# Designing a minibinder against a SUF system NifU family Fe-S cluster assembly protein

Target, from the Terrabacteria group: MGLEKLNNLYRDLLLDYANHPKHAKLLPDASRELTLHNTTCGDSLHLTAVIKDQTIAQIGYQAAGCTISQASASIMSEAVLGKKTSEAQRMTLAFSKMTLGEELSPQEQDLLGDATLLSGVAQFPARIKCATMAWKAIYQLVEECQEDKHE

Starting binder: MSERERAILRAVEERIRKAKRIAQMVRVLEDIAGLLEDPGFSEEIKRRLEELFEELIRRVRWYRRNR

Predicted complex (target, then binder):
Amino acid sequence: MGLEKLNNLYRDLLLDYANHPKHAKLLPDASRELTLHNTTCGDSLHLTAVIKDQTIAQIGYQAAGCTISQASASIMSEAVLGKKTSEAQRMTLAFSKMTLGEELSPQEQDLLGDATLLSGVAQFPARIKCATMAWKAIYQLVEECQEDKHE
Amino acid sequence: MSERERAILRAVEERIRKAKRIAQMVRVLEDIAGLLEDPGFSEEIKRRLEELFEELIRRVRWYRRNR
Repeated sequence: MGLEKLNNLYRDLLLDYANHPKHAKLLPDASRELTLHNTTCGDSLHLTAVIKDQTIAQIGYQAAGCTISQASASIMSEAVLGKKTSEAQRMTLAFSKMTLGEELSPQEQDLLGDATLLSGVAQFPARIKCATMAWKAIYQLVEECQEDKHE
Repeated sequence: MSERERAILRAVEERIRKAKRIAQMVRVLEDIAGLLEDPGFSEEIKRRLEELFEELIRRVRWYRRNR
């Protein structure tokens, strides 16, 4: 009935984000980059970005791994592009709440946008790290940028 | 259909009309699915909710193609 169709829709949407990413290309002139590996599931992510005036002006990545990690990287890159670095950090904190199964306020739901499509991962603890790796990457990348900027 | 059921239906229809993102539409789909599991609703509102559910599924798939 409706639940089966909804589960199929979730799967199809995540597959589409994973298979047709808008930003799955490393930026040759990135101002910031880092690489993360998830030893639990073998996923990897190489993230590049151009940060200007505390804004994520450009983003690009190369991801390898399961469908969830690739969909999450794709969704993250679209969500944070053009945002302030502080907003990307707030988005990551809200995303972490969501993956732990906490209910999000309406404001947090608006902040995350399509990232809430990954809310179901809370039911599958083995996939939580797959879903969060891209968000940890952008959080860490922004944090390192902030440390340099205060100089 | 009761006054309460009419109000619930109007609220769902308004949320569908206001939804601008795929995630918002999916959240409405989740809520409709939950409403359909409630044994206290009349068959009339259940039929209307099922129609809205199917229409919203089609809308989400259309938005996906046009992203």

All structures and binding effects here are computed, not measured.

## Design 1

Would A23H, F53L and R67Q together count as affinity-maturing? Yes, predicted affinity improves, and this becomes the running best. In binder helix 2, H23 trades alanine's backbone hydrogen bond with target D114 for a hydrogen bond to D110 and contact with G113. In helix 3, L53 still meets target G2. At the binder's tail, Q67 gives up arginine's contacts with target Y17 and E78 but removes a positive charge near K22. No single mutation can take the credit.

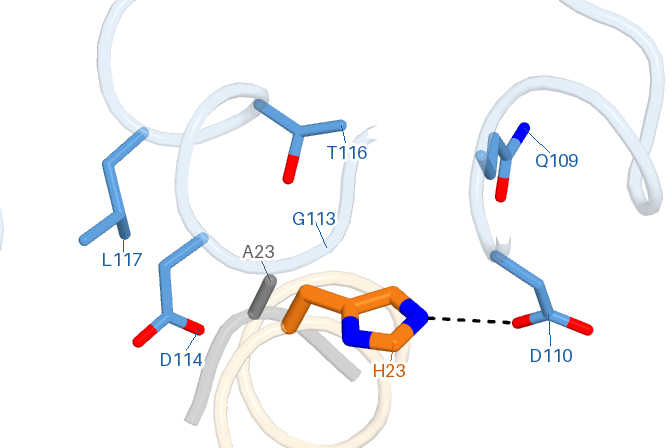
A23H near target D110, G113 and D114, with the old side chain gray, the new one orange and target residues blue. Here and below, any dashes link polar atoms that lie close in one sampled model; the description keeps to bonds found in a majority of the models.

## Design 2

What do R21V, E37D and V60A do to affinity? They lower it sharply in the prediction. Binder V60, in helix 3, rests against target L9 and L13, whereas alanine reaches only L9. Positions 21 and 37 have little or no target contact, so lost hydrophobic packing at 60 is the likeliest cause.

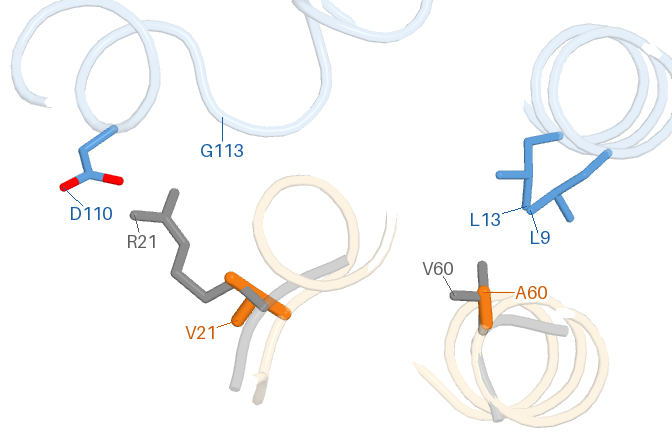
V60A and R21V with target L9, L13, D110 and G113.

## Design 3

Suppose the binder receives I22V, E54S and R64L: what happens to binding? It is predicted to weaken greatly. Helix 3 loses its salt bridges to target K5 and D16: S54 only hydrogen-bonds to K5, and L64 keeps L13 but leaves D16 and Y17. Binder position 22 is marginal either way, which points to the lost charge pairs.

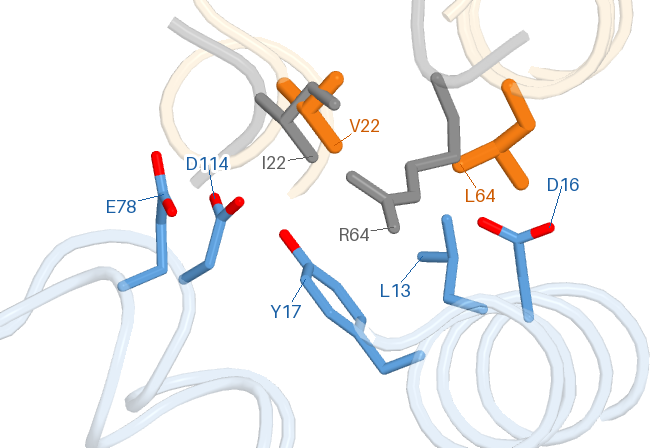
R64L and I22V with target L13, D16, Y17 and D114.

## Design 4

What is the call on L29W: keep, cut or indifferent? Cut; predicted binding is far worse. Binder L29, in helix 2, sits against target L6. With tryptophan, the complex cannot be modelled reliably, suggesting that the large ring does not fit there.

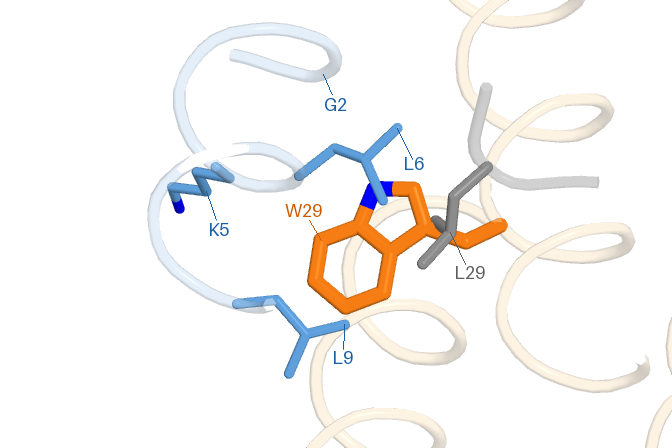
L29W near target K5, L6 and L9.

## Design 5

How do E30L, L36M and V60T affect binding strength? Predicted strength falls steeply. In binder helix 2, L30 keeps contact with target L6 but cannot make glutamate's hydrogen bond to Y10. The more polar T60 loses target L13, as alanine did, while binder position 36 is peripheral. A new salt bridge from binder R64 to target E78 does not compensate.

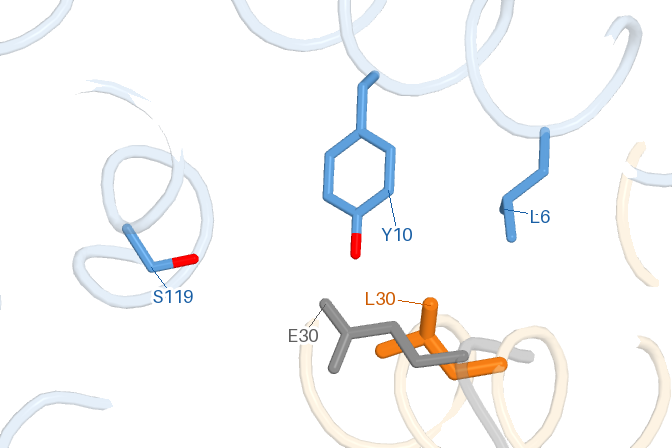
E30L near target L6 and Y10.

## Design 6

Would R27W, L29V and E54K mature affinity? No, they erode predicted affinity severely, leaving no trustworthy binding arrangement. The original binder residues hydrogen-bond to target Q109, rest on L6 and pair with K5, respectively. Lysine at 54 may repel K5, but any of these mutations could be responsible.

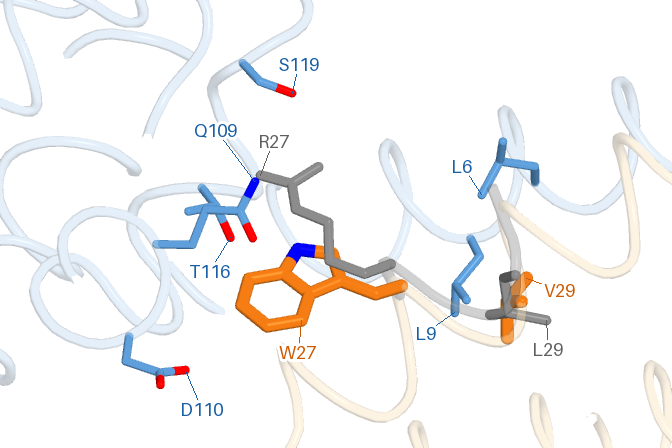
R27W and L29V with target L6, Q109 and T116.

## Design 7

What do R27Q, E30W and L53H do to affinity? Predicted affinity drops a long way, and the binder's placement becomes uncertain. Tryptophan removes the binder carboxylate that bonds to target Y10, glutamine shortens the reach toward Q109, and histidine puts a polar ring by G2. Their effects cannot be separated.

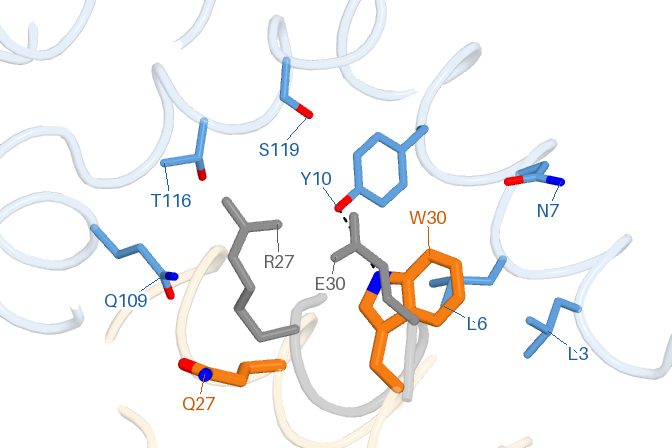
E30W and R27Q with target L6, Y10 and Q109.

## Design 8

Suppose L36M, L53F and R61M are introduced: how does binding respond? Little change is predicted, so design 1 remains the running best. Binder M36 only grazes target G2, and the restored F53 contacts G2 and K5. In helix 3, M61 keeps target L9 but loses the salt bridge to D12. That charge pair seems dispensable, unless gains elsewhere mask its loss.

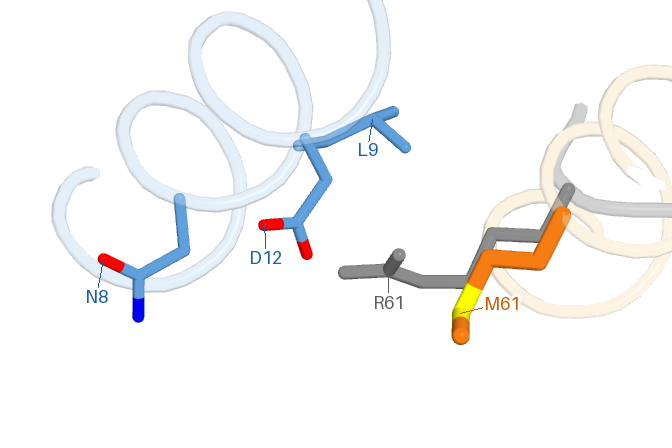
R61M near target L9 and D12.

## Design 9

Keep, cut or indifferent on F41Y, W62E and R64K? Indifferent; predicted binding is about flat, and the running best stands. Binder positions 41 and 62 make no lasting target contact. K64, also long and positive, reproduces arginine's packing against target L13, D16 and Y17 and its salt bridge to D16.

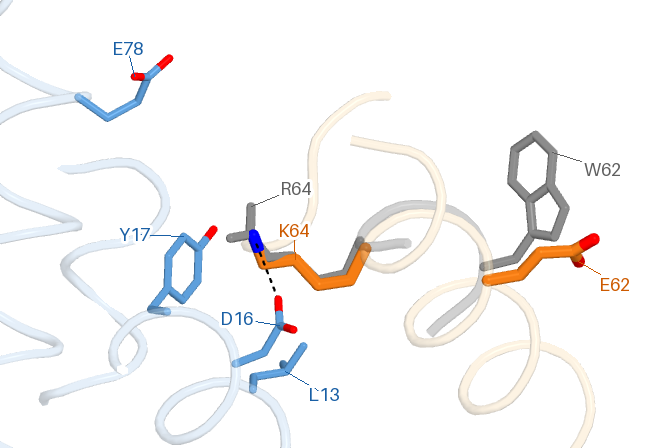
R64K and W62E with target L13, D16 and Y17.

## Design 10

What is the impact of E13R, Y63V and R64K on binding strength? Predicted strength increases, and all three mutations join the running best. Binder K64 again preserves arginine's contacts, while position 13 in helix 1 and position 63 in helix 3 have no stable target partners. The contacts do not explain the gain. Since R64K also appears in the flat design 9, the other mutations may be acting indirectly.

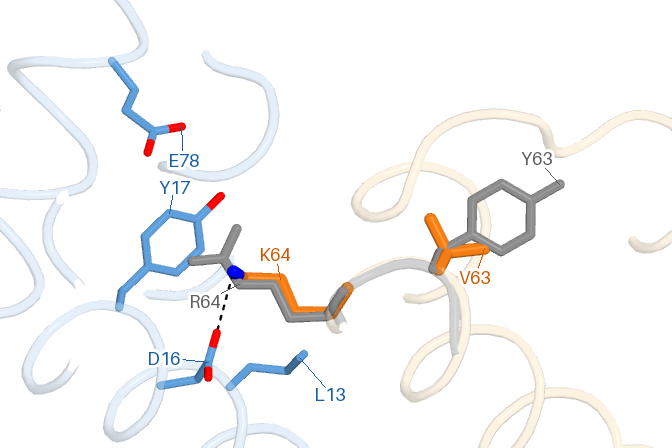
R64K and Y63V with target L13, D16 and Y17.

## Design 11

Are V26I, R27H and L29R affinity-maturing? No, predicted affinity erodes badly, and no dependable complex emerges. These helix 2 positions normally meet target Y10 and L117, Q109, and L6, respectively. Placing a charged arginine against hydrophobic L6 is a plausible culprit, though it is not tested alone.

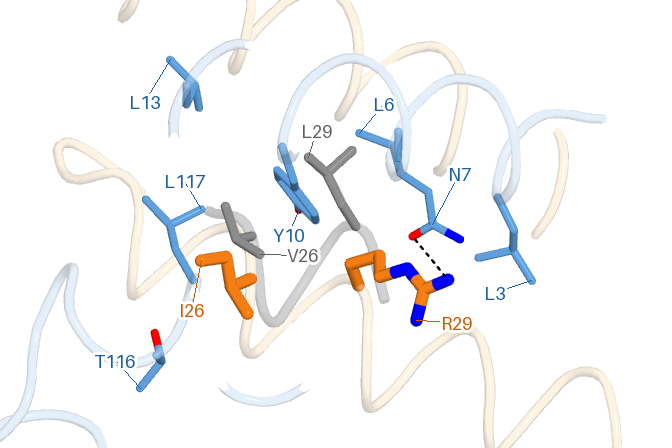
L29R and V26I with target L6, Y10 and L117.

## Design 12

What do H23M, V26M and R61Y do to affinity? They lower predicted affinity. Binder M23 loses histidine's hydrogen bond to target D110. M26 keeps target Y10 and gains L9 and L13, but leaves L117. Y61 swaps the salt bridge with target D12 for a hydrogen bond. Weaker polar contacts may outweigh the added packing.

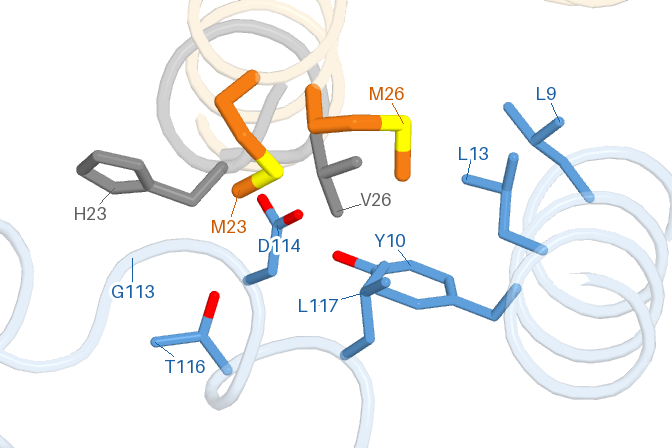
H23M and V26M with target L9, Y10, L13, G113 and D114.

## Design 13

Suppose Q24P, E54R and R61A go in: what happens to binding? It is expected to weaken drastically, with no credible docked structure. Binder Q24 hardly meets the target, but proline there could distort helix 2. R54 puts a positive charge toward target K5, and A61 removes the side chain that contacts L9 and D12. Each could contribute.

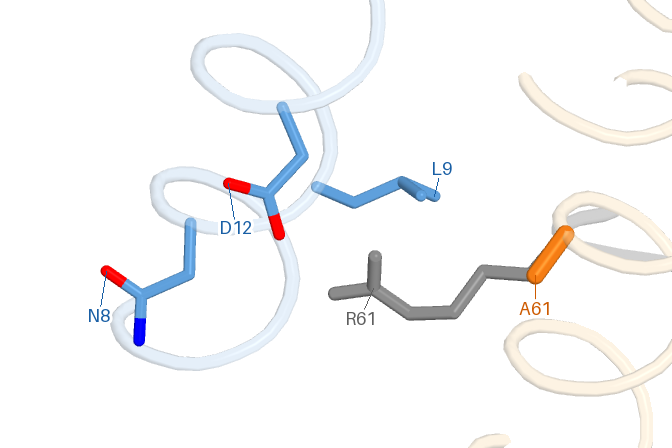
R61A near target L9 and D12.

## Design 14

What is the call on V26L, L29V and L53K? Cut; predicted binding worsens greatly. Binder L26 adds target L9 and L13 to valine's Y10 and L117. However, the shorter V29 may cover target L6 less well, and K53 loses contact with G2. Binder I57 also leaves target K5. Broader contact at 26 does not rescue the combination.

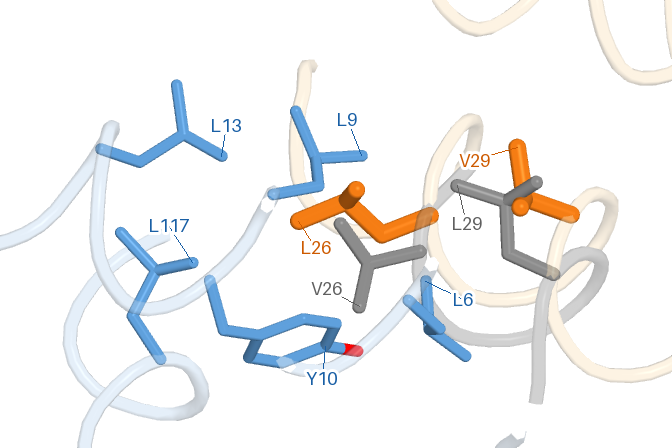
V26L and L29V with target L6, L9, Y10, L13 and L117.

## Design 15

How do H23N, E30L and Q67L affect binding strength? Predicted strength decreases markedly. Binder N23 retains only target G113, losing Q109 and the hydrogen bond to D110. L30 again forfeits the bond to target Y10, and L67 gives up the tail's faint contacts. The lost hydrogen bonds from helix 2 probably matter most.

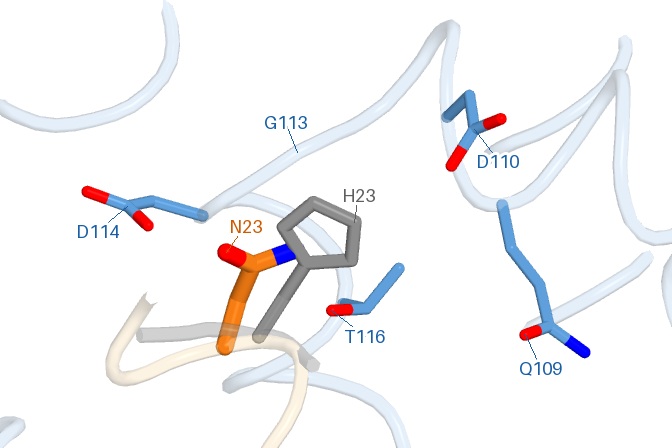
H23N near target Q109, D110 and G113.

## Design 16

Would L36I count as affinity-maturing? No, predicted affinity stays about flat, so it is not carried forward. Binder L36, in helix 2, merely brushes target G2, and isoleucine makes no persistent contact. There seems to be little at stake at this edge.

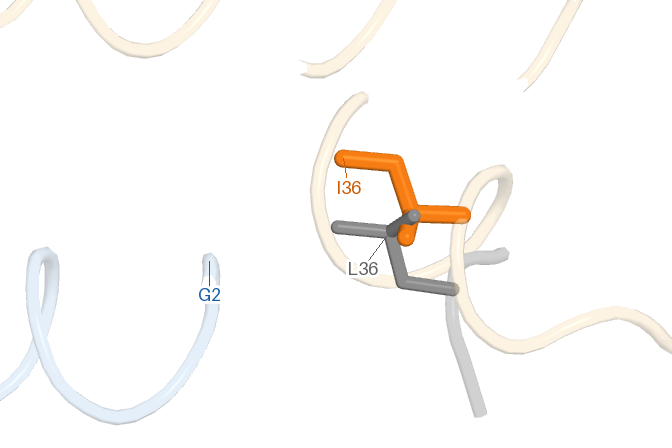
L36I near target G2.

## Design 17

What does H23E do to affinity? It lowers predicted affinity substantially. Binder E23 still touches target G113, but loses Q109 and the hydrogen bond to D110, and brings a negative charge close to D114. This acidic patch appears to suit histidine, which can donate a hydrogen bond, and to repel glutamate.

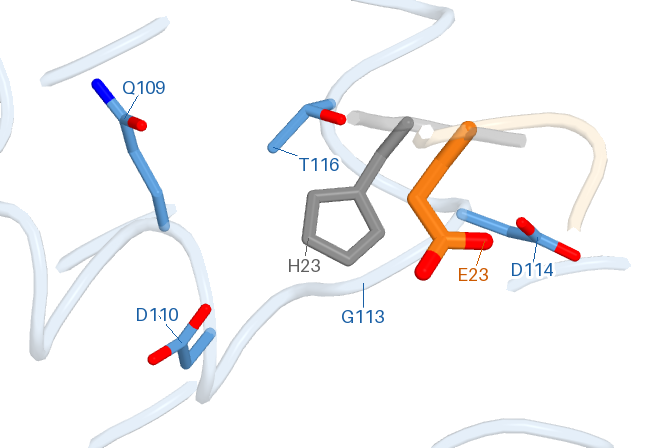
H23E near target D110, G113 and D114.

## Design 18

Suppose V26M is introduced alone: what happens to binding? It is predicted to improve, giving a new running best. Binder M26 keeps target Y10 and L117 and extends to L9 and L13, while binder Q67 gains a hydrogen bond to target D114. The long, flexible side chain probably fills this hydrophobic patch better than valine. The setback in design 12 therefore likely comes from the accompanying mutations.

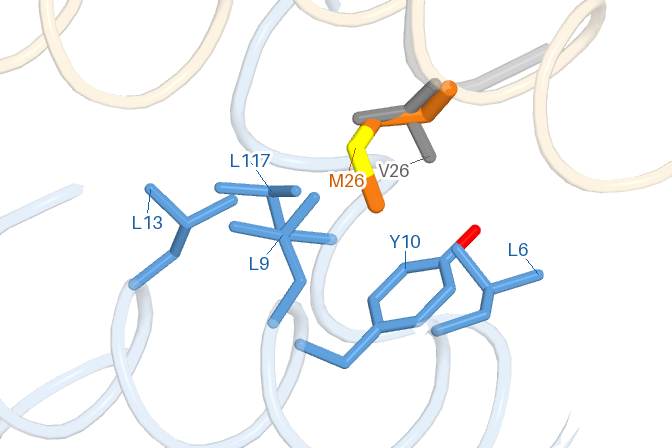
V26M among target L9, Y10, L13 and L117.

## Design 19

Keep, cut or indifferent on R27F? Cut; predicted binding worsens. Binder F27 lies against target Q109 and T116 but cannot make arginine's hydrogen bond to Q109. Binder H23 also loses packing against target D110, and Q67 loses its bonds to target K22 and D114. The ring's packing seems a poor exchange for these contacts.

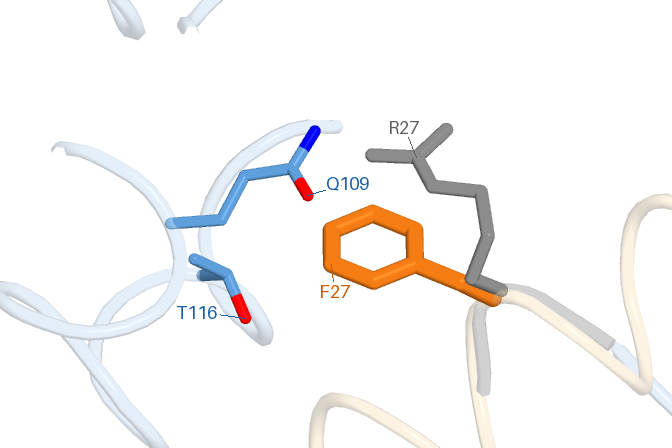
R27F near target Q109 and T116.

## What the target wants

Design 18 is the best overall. It carries E13R, A23H, V26M, F53L, Y63V, R64K and R67Q, and is predicted to bind far better than the starting binder, with a confidently modelled interface.

Final binder: MSERERAILRAVRERIRKAKRIHQMMRVLEDIAGLLEDPGFSEEIKRRLEELLEELIRRVRWVKRNQ

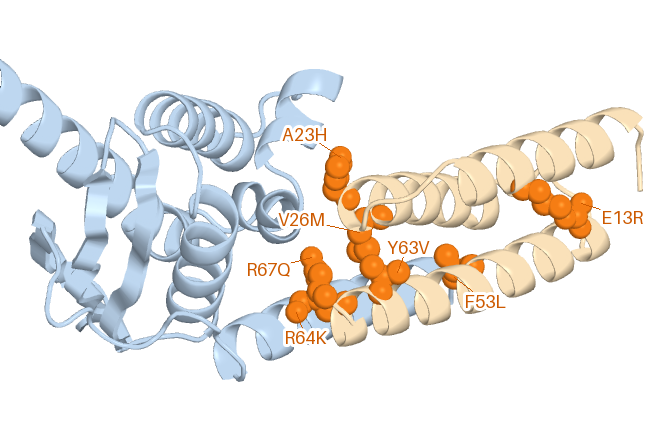
The final complex, with the target pale blue, the binder pale orange and side chains that differ from the start as orange spheres.

The predictions favor a hydrophobic center, with binder helices 2 and 3 covering target L6, L9, Y10, L13 and L117. Methionine suits binder position 26, leucine 29 and valine 60, with the untested I57 alongside. Position 53 seems to accept leucine or phenylalanine.

Around that center, they favor matched polar partners: binder H23 for target D110, R27 for Q109, E30 for Y10, E54 for K5, and lysine or arginine at 64 for D16. The salt bridge from binder R61 to target D12 looks less essential.

Single mutations argue against glutamate at binder position 23, phenylalanine at 27 and tryptophan at 29. Combined mutations suggest, less firmly, avoiding hydrophobic residues at 30, positive charge at 54, polar residues at 53, a smaller or more polar residue at 60, and proline in helix 2.